The target was a bacterial SprT-like domain-containing protein.

Target sequence: MTVKQIADELCLWQQIEKAVNTILTGESASVLLEKTGQIPIQKSSATRRLGAYVSMGEKPVCIRLQFAQEPDNLKQTFLHEVAHACDHLSRKKGYQSYQRAHGSSWKIWAKELGISPQCRGESPAVRQLHQKRLKLVAVCQKCGAEFHRVRRLNRNRSYTHNRCGGKIQPTNLHKT

Starting binder sequence: SLLDELLDEFGIDSADDDIVVARAPGNFTADERDVIIELLESLFESGIADRFPNEEELRAFFAELLAGIEIYEY

Folding the sequences together gives this model.
């Protein structure tokens, strides 16, 4: 599953082409479209984020998408991550690493792709999924506070309750 | 599991602002660690461990990946 395939399914590839051809010209635009279109898309189970762009150095690794979000939100999230990919892959080598998310360069891509320049989105459907997945994962041994999370703690590690200083007891059992 | 061992070896876990690790934290934020955990889960589901002749080469691959990884969440 690739960016090109998802863009075709969402009817967004022409919009991406237009944005790239507006910002770049000629062979540079064609190279960027090819590189961006080949990026793997991976299904995300995340409930506190809608998507992510992952890179290693100057190379794209993948785009992760939470497909449970509403159709319009999914399009917004997809184009948000494409903006990161385009911003990253269009930069000159050796000038600076791609470590500033949502900077002025990224905002140019976001504007041309017709998406919000905000760095975080919101999806009622994903928020509901988060609430459904919450489970008791830990109890503070000092104050008895209960911690509900979607992901369990590692039983091989020691954790401290930040506010009270008590030792955390994970509930890393086979069942919840 | 081998994944759980790798996560422990590289200091990647789901600790957050309320539940802090007793030892020194890694170089990633809580949000970045959650993306990394999910990425590694996906790679293991795809059979990445079978692509290496031994665990040493698998660990070297993950060490290189984590050393160079950059994450931009939304």
């Amino acid at each position: 599953m690739t960016v090109k395939q998802i863009a075709d399914e969402l009817c967004l590839w022409q919009q991406i082409e237009k944005a790239v051809n507006t910002i770049l010209t000629g062979e540079s635009a064609s190279v960027l479209l090819e590189k961006t279109g080949q990026i793997p898309i991976q299904k995300s189970s995340a409930t506190r984020r809608l998507g992510a762009y992952v890179s290693m150095g100057e190379k794209p690794v993948c785009i992760r998408l939470q497909f449970a979000q509403e159709p319009d939100n999914l399009k917004q999230t997809f184009l948000h991550e494409v903006a990161h990919a385009c911003d990253h892959l269009s930069r000159k080598k050796g000038y600076q690493s791609y470590q500033r998310a949502h900077g002025s360069s990224w905002k140019i891509w976001a504007k041309e792709l017709g998406i919000s320049p905000q760095c975080r989105g919101e999806s009622p459907a994903v928020r509901q999924l988060h609430q459904k997945r919450l489970k008791l994962v830990a109890v503070c041994q000092k104050c008895g506070a209960e911690f509900h999370r979607v992901r369990r703690l590692n039983r091989n590690r020691s954790y401290t309750h930040n506010r009270c200083g008590g030792k955390i007891q994970p509930t890393n059992l086979h069942k919840t | 599991s081998l994944l759980d061992e790798l996560l422990d070896e590289f200091g990647i876990d789901s600790a957050d602002d309320d539940i802090v690790v007793a030892r020194a934290p890694g170089n990633f934020t809580a949000d970045e660690r959650d993306v990394i955990i999910e990425l590694l889960e996906s790679l293991f589901e795809s059979g990445i461990a079978d692509r290496f002749p031994n665990e040493e080469e698998l660990r070297a691959f993950f060490a290189e990946l984590l050393a160079g990884i950059e994450i931009y969440e939304y």

All structures and outcomes described here were computed, and none has been tested in the laboratory.

The first variant put aspartate in place of the binder's Ala22, arginine in place of Glu70 and leucine in place of Glu73, and was predicted to be beneficial. Asp22, in a loop, traded a backbone hydrogen bond with target Ser158 for a hydrogen bond to Thr160. On the binder's second strand, Arg70 kept its backbone pairing with target Ser55 and added packing against Tyr98, while Leu73 rested on target Arg49, which the glutamate had only grazed. The substitutions could not be credited separately, and together they became the working design.

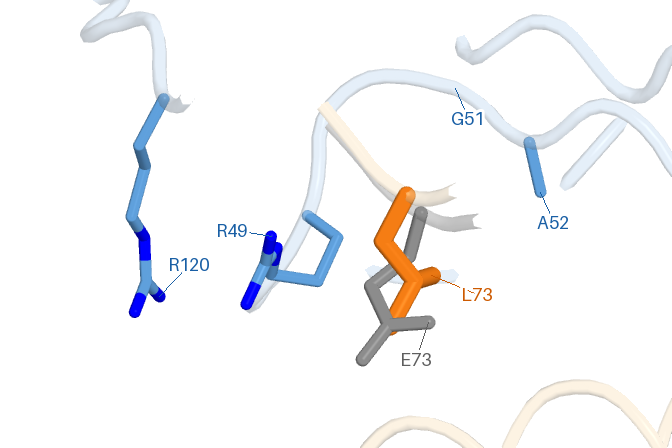
Leucine in place of binder Glu73, with the old side chain gray, the new one orange, and target Arg49, Gly51, Ala52 and Arg120 blue. Throughout, dashed lines are the polar contacts of just the one model drawn; the text follows the consensus of the predictions, so the two can differ.

Histidine in place of binder Val20, with glutamine in place of Tyr74, was predicted to be neutral. His20 preserved the first strand's backbone pairing with target Thr160 but lost the valine's packing. Gln74 still lay against target Leu50, Thr77 and His80 and hydrogen-bonded to Thr77, though it gave up the tyrosine's backbone bonds and its reach to Cys119, Arg120 and Gly121. The contacts did not explain why these losses cost so little, and the working design stayed as it was.

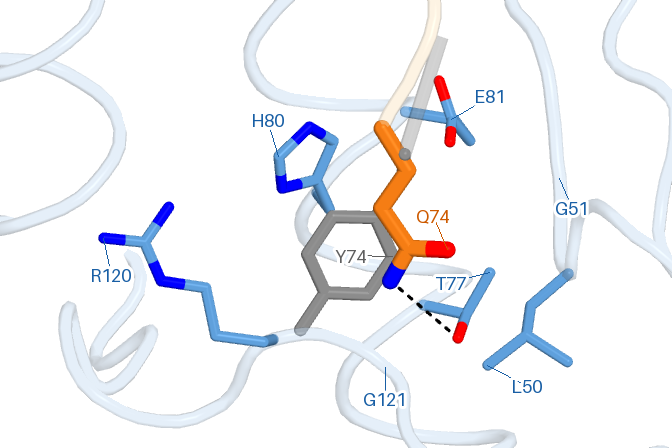
Glutamine in place of binder Tyr74, with target Leu50, Thr77, His80 and Arg120.

A deleterious effect was predicted for threonine in place of binder Asp17 together with leucine in place of Arg70. Both positions kept their backbone hydrogen bonds, to target Asn162 and Ser55 respectively, but Leu70 did not pack against target Tyr98. That contact had also vanished in the preceding variant without harm, so it was an incomplete explanation at best. Asp17 and Arg70 were retained.

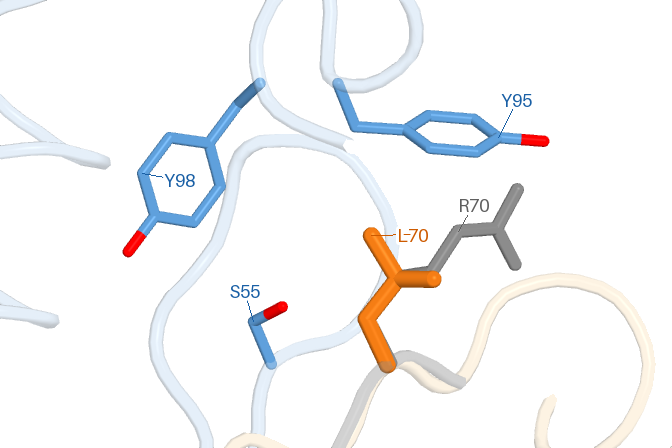
Leucine in place of binder Arg70, with target Ser55, Tyr95 and Tyr98.

Alanine in place of Val21, on the binder's first strand, was predicted to be beneficial and entered the working design. Either side chain packed against target Tyr159. With alanine, binder Asp13 gained a hydrogen bond to that tyrosine, while binder Val20 stopped packing on target Thr160. The smaller side chain may have let the neighboring loop settle more comfortably around the ring.

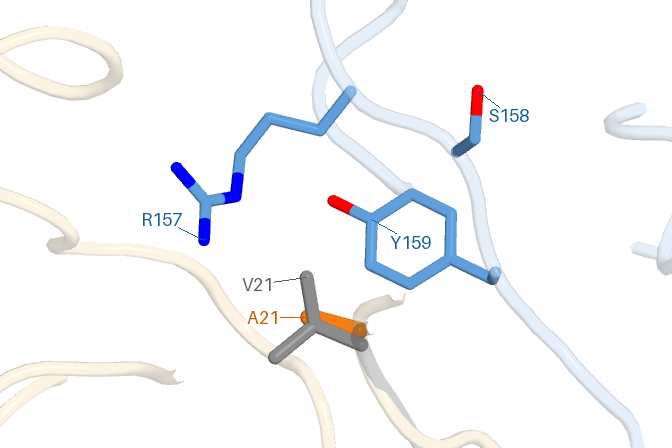
Alanine in place of binder Val21, with target Arg157, Ser158 and Tyr159.

In the binder's second helix, valine in place of Glu38 and aspartate in place of Glu41 were jointly predicted to be deleterious. Glu38 had hydrogen-bonded to the target's Ser44–Ala46 loop and formed a salt bridge with Arg64. Valine, with no polar group on its side chain, made only glancing contacts. The shorter Asp41 lost the salt bridge to target Arg151. Either loss could have mattered, and both glutamates stayed.

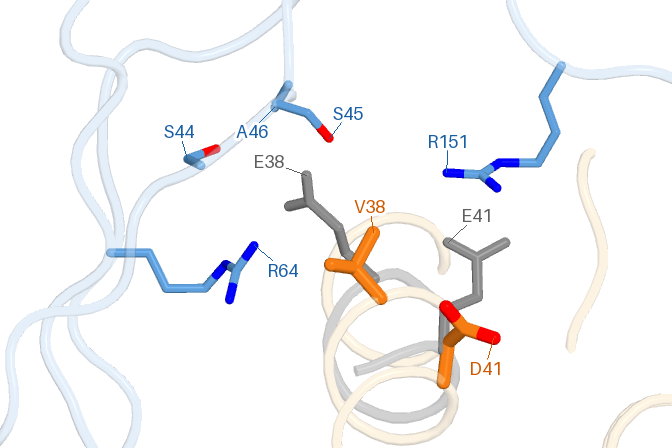
Valine and aspartate in place of binder Glu38 and Glu41, with target Ser44, Ser45, Arg64 and Arg151.

With asparagine in place of Gly68, in the binder's third helix, the prediction was neutral. The backbone bond to target Gly57 persisted and the new side chain lay against Met56. There was apparently room for it but little to gain, so the working design kept glycine.

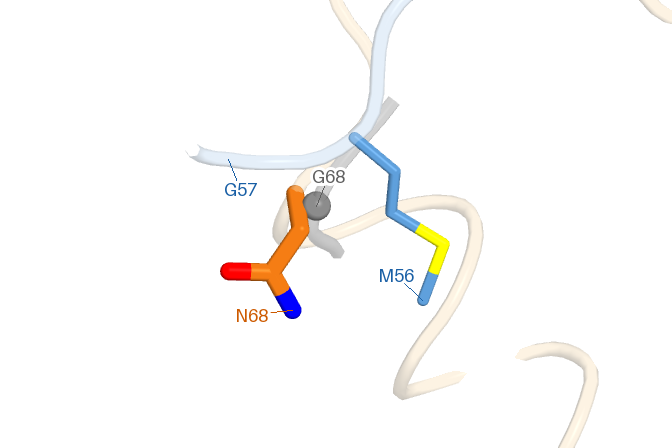
Asparagine in place of binder Gly68, with target Met56 and Gly57.

Glutamine in place of binder Glu5, combined with tyrosine in place of Asp22, was also predicted to be neutral. Position 5, in the first helix, only brushed target Asn156 in either form. Tyr22 held the backbone bond to target Ser158 that Asp22 made in the current working design, but lost the aspartate's packing and its hydrogen bond to Thr160. Those extra contacts therefore seemed dispensable. Neither substitution was adopted.

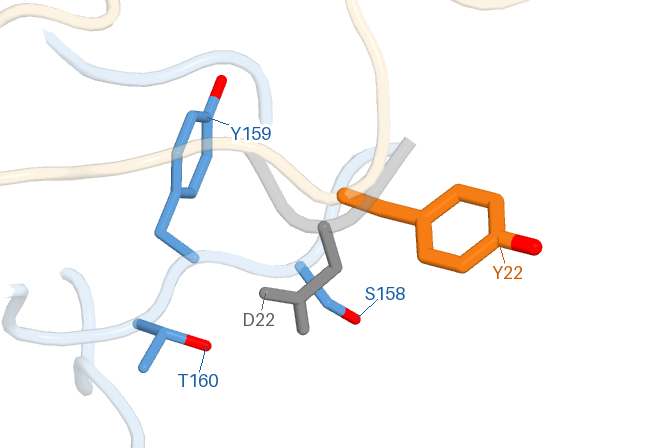
Tyrosine in place of binder Asp22, with target Ser158, Tyr159 and Thr160.

The next variant had valine in place of binder Ala15, isoleucine in place of Asp17 and methionine in place of Leu39, with a neutral predicted effect. The two loop positions kept their contacts with target Tyr159 and Asn162. Met39 packed against target Val54 and Arg64, where leucine had made little contact, but binder Ser14 lost its hold on target Arg151 and Arg152. Gains and losses may have canceled, and the working design was unchanged.

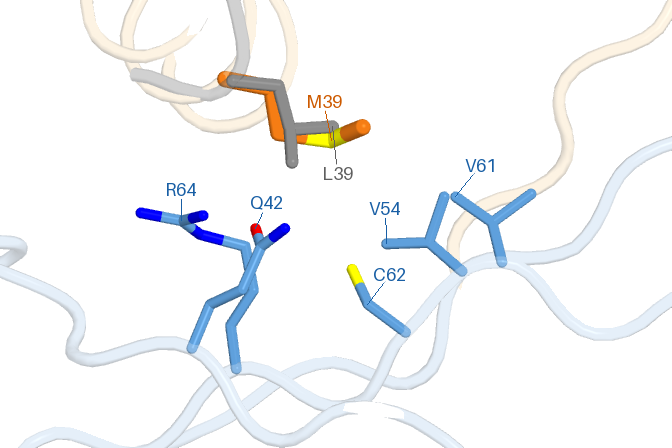
Methionine in place of binder Leu39, with target Gln42, Val54 and Arg64.

Proline in place of binder Glu5, glutamate in place of Leu65 and methionine in place of Gly68 were together predicted to be neutral. Pro5 remained at the fringe of the interface. Glu65 and Met68 both lay against target Met56, and the backbone bond to Gly57 survived. This edge of the site seemed to accept charged and nonpolar side chains alike. None was carried forward.

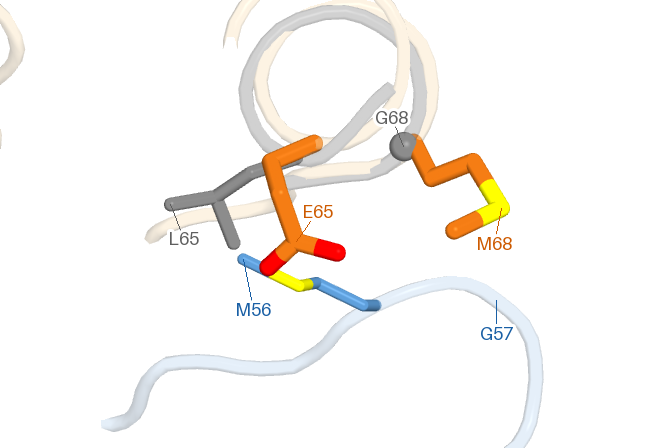
Methionine and glutamate in place of binder Gly68 and Leu65, with target Met56 and Gly57.

Glycine in place of binder Asp13, paired with proline in place of Glu38, was predicted to be deleterious and was dropped. Gly13 lost the salt bridge to target Arg157 and the hydrogen bond to Tyr159. Pro38 packed on target Arg64 but made none of the glutamate's polar contacts, and proline can also distort a helix. Binder Glu41 lost its salt bridge to target Arg151 as well. The cost could not be assigned to one substitution.

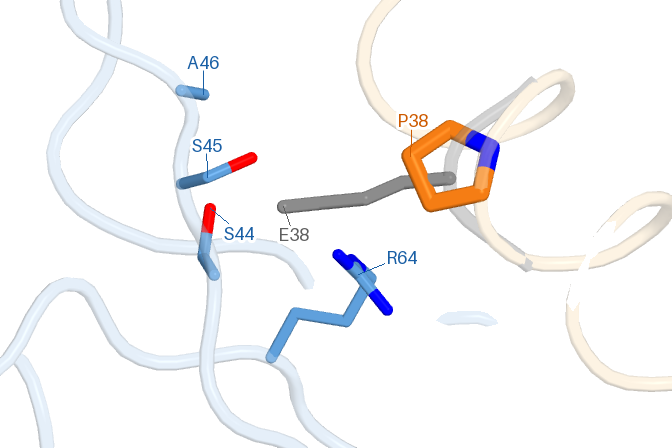
Proline in place of binder Glu38, with target Ser44, Ser45, Ala46 and Arg64.

For methionine in place of Leu65, in the binder's third helix, the predicted effect was neutral. One hydrophobic side chain replaced another against target Met56, and the working design kept leucine.

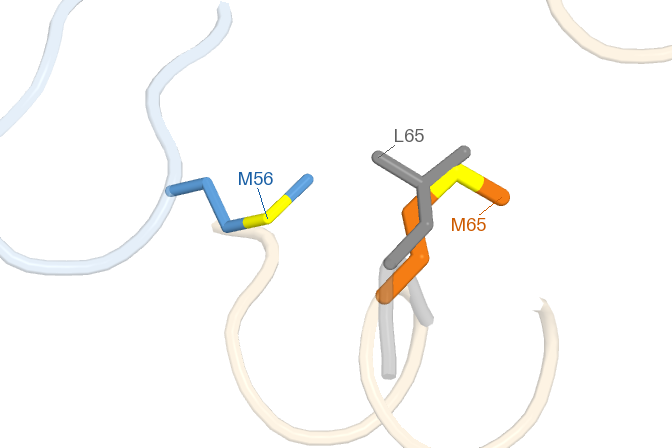
Methionine in place of binder Leu65, with target Met56.

On its own, glutamine in place of binder Glu5 was predicted to be neutral and was not taken up. Both residues scarcely reached target Asn156, which probably explained why removing the charge made no difference.

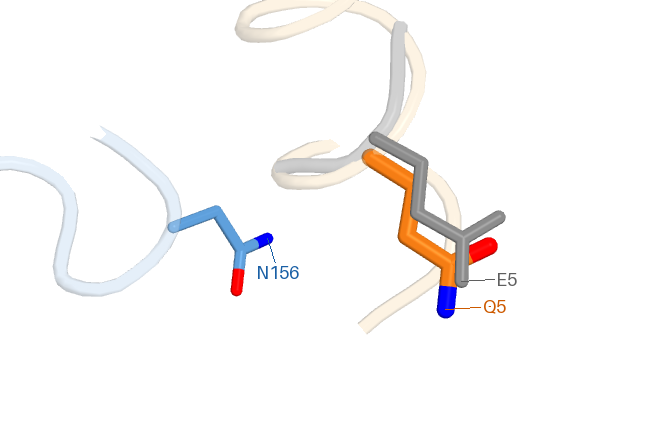
Glutamine in place of binder Glu5, with target Asn156.

Glutamate in place of binder Asp22, lysine in place of Arg23 and valine in place of Ile37 made a variant predicted to be deleterious. Glu22 lost contact with target Tyr159 and Thr160, though tyrosine had done so without penalty. Lys23 gave up a backbone hydrogen bond to target Arg157, while also easing a close approach of like charges. Val37 still packed on target Arg151. The contacts singled out no cause, and the variant was set aside.

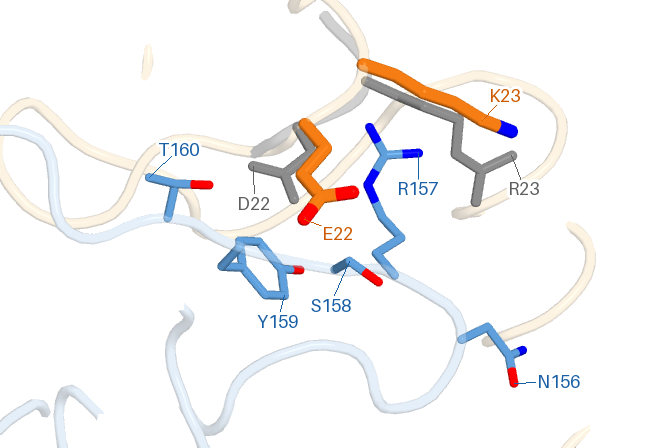
Glutamate and lysine in place of binder Asp22 and Arg23, with target Arg157, Ser158, Tyr159 and Thr160.

Methionine in place of binder Glu38 was predicted to be neutral. The hydrogen bonds to the target loop and the salt bridge disappeared, but the flexible side chain packed against target Ala46 and Arg64. Packing could apparently stand in for the polar contacts, although the working design retained glutamate.

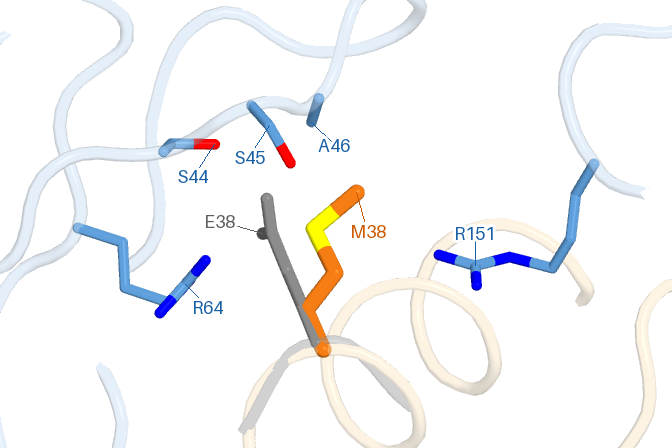
Methionine in place of binder Glu38, with target Ser44, Ser45, Ala46 and Arg64.

Glutamine in place of binder Glu38 likewise gave a neutral prediction and was not adopted. Its amide hydrogen-bonded to target Ser45 and Arg64, replacing part of the carboxylate's network. As with methionine, this suggested that a negative charge was not essential here.

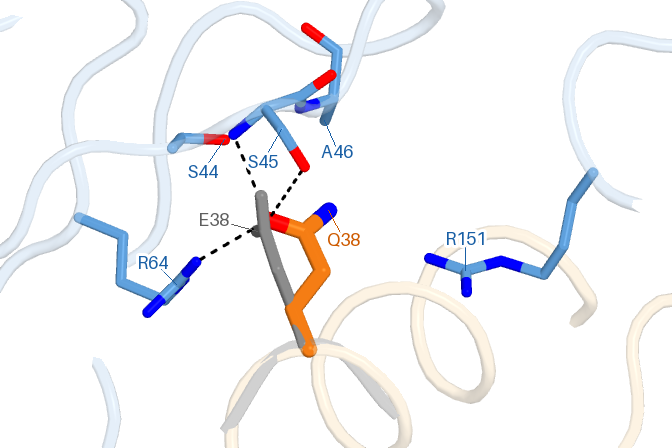
Glutamine in place of binder Glu38, with target Ser44, Ser45, Ala46 and Arg64.

Lysine in place of binder Glu38 was predicted to be deleterious. It lost the glutamate's contacts with the target loop and Arg64 and brought a positive charge close to target Arg151. The binder's first helix also lost contacts with target Asn154, Asn156 and Arg157. Repulsion in this arginine-rich region was a likely cause, and Glu38 remained.

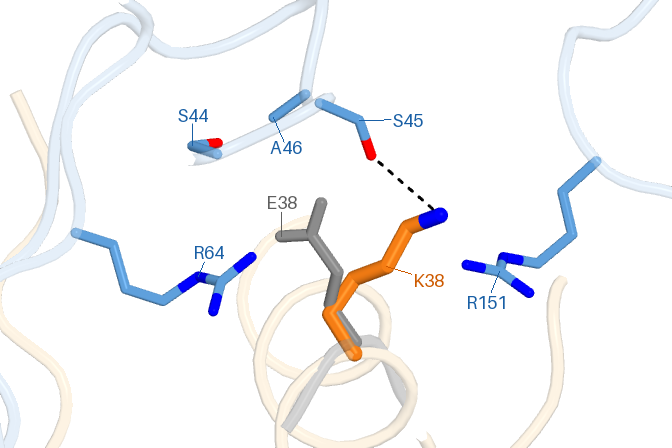
Lysine in place of binder Glu38, with target Ser45, Arg64 and Arg151.

A neutral effect was predicted for threonine in place of Asp8, in the binder's first helix. Thr8 lost the salt bridge and backbone bond to target Arg157, but kept its packing and hydrogen-bonded to Asn154. Binder Asp22 picked up a salt bridge to Arg157, which may have compensated. The working design kept Asp8.

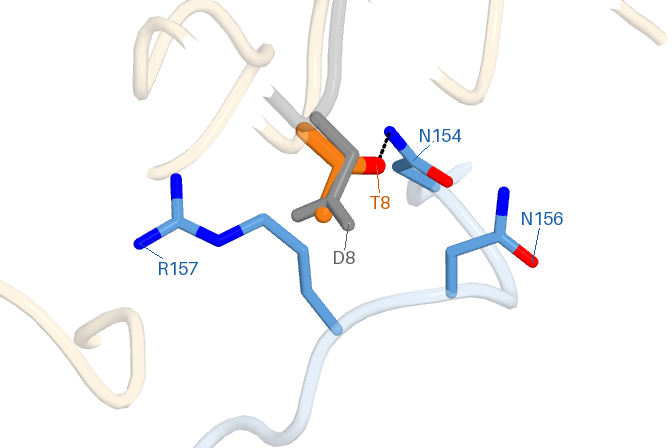
Threonine in place of binder Asp8, with target Asn154, Asn156 and Arg157.

Aspartate in place of binder Glu38, together with methionine in place of Leu39, was predicted to be beneficial, and both joined the working design. The shorter acid kept hydrogen bonds to target Ser44 and Ser45 and the salt bridge to Arg64, while Met39 packed against that same arginine. Along the helix, binder Asp31 regained a salt bridge to target Arg120. Met39 had earlier appeared in a neutral variant, but neither substitution was tried alone, so the gain belonged to the pair.

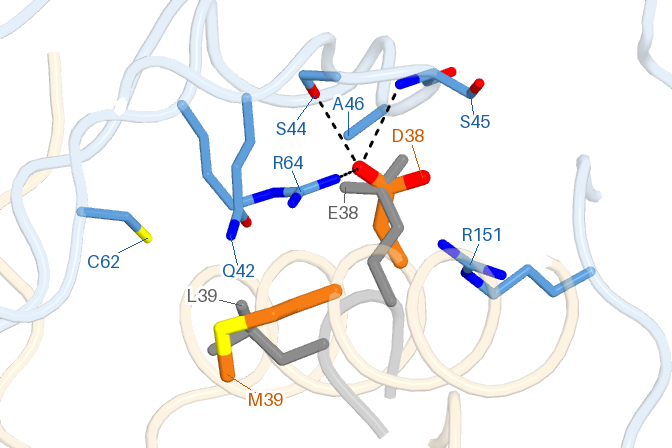
Aspartate and methionine in place of binder Glu38 and Leu39, with target Ser44, Ser45, Ala46 and Arg64.

That variant was the best overall. It carried Ala21, Asp22, Asp38, Met39, Arg70 and Leu73, and was predicted to be far better than the starting binder, with a confidently modeled interface.

Final binder sequence: SLLDELLDEFGIDSADDDIVADRAPGNFTADERDVIIDMLESLFESGIADRFPNEEELRAFFAELLAGIRIYLY

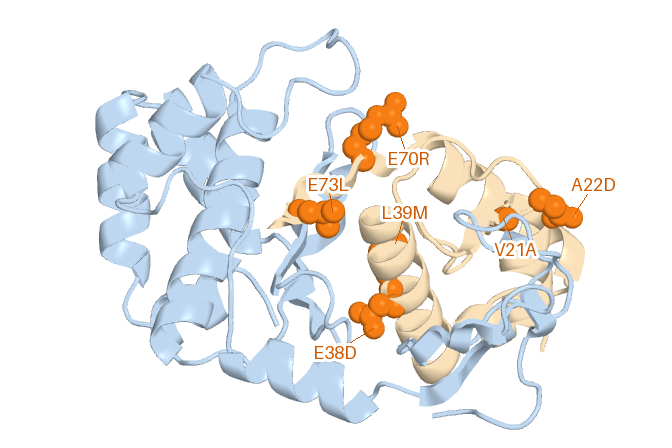
The final complex, with the target pale blue, the binder pale orange and the side chains that differ from the start as orange spheres.

The predictions favored an acidic binder that paired its backbone with the target in two regions: binder residues 18–22 along target Ser158–Asn162, and residues 70–74 along Leu50–Ser55. In the first, binder Ile19 packed among target Phe147, Leu153, Tyr159 and Ile168, and alanine was preferred to valine at position 21. In the second, binder Tyr72 lay against target Tyr53, His84 and Tyr98, beside Leu73 and Arg70, both introduced in a beneficial combination. Ile19 and Tyr72 were never varied, so their importance was inferred from contacts alone.

Binder carboxylates met the target's arginines: Asp8 and Asp13 at Arg157, Asp16 and Asp18 at Arg149, Asp31 at Arg48, Arg49 and Arg120, and Asp34 and Glu41 at Arg151. At binder position 38, the predictions favored a side chain that engaged both the target's Ser44–Ala46 loop and Arg64. Aspartate with Met39 alongside did best, and glutamine or methionine matched glutamate. Binder positions 5, 65 and 68 tolerated varied side chains without gain. The clearest thing to avoid was a positive charge at position 38. Valine or proline there, aspartate at 41, glycine at 13, leucine at 70, threonine at 17 and the combined substitutions at 22, 23 and 37 also called for caution, though each appeared only in a combination predicted to be deleterious.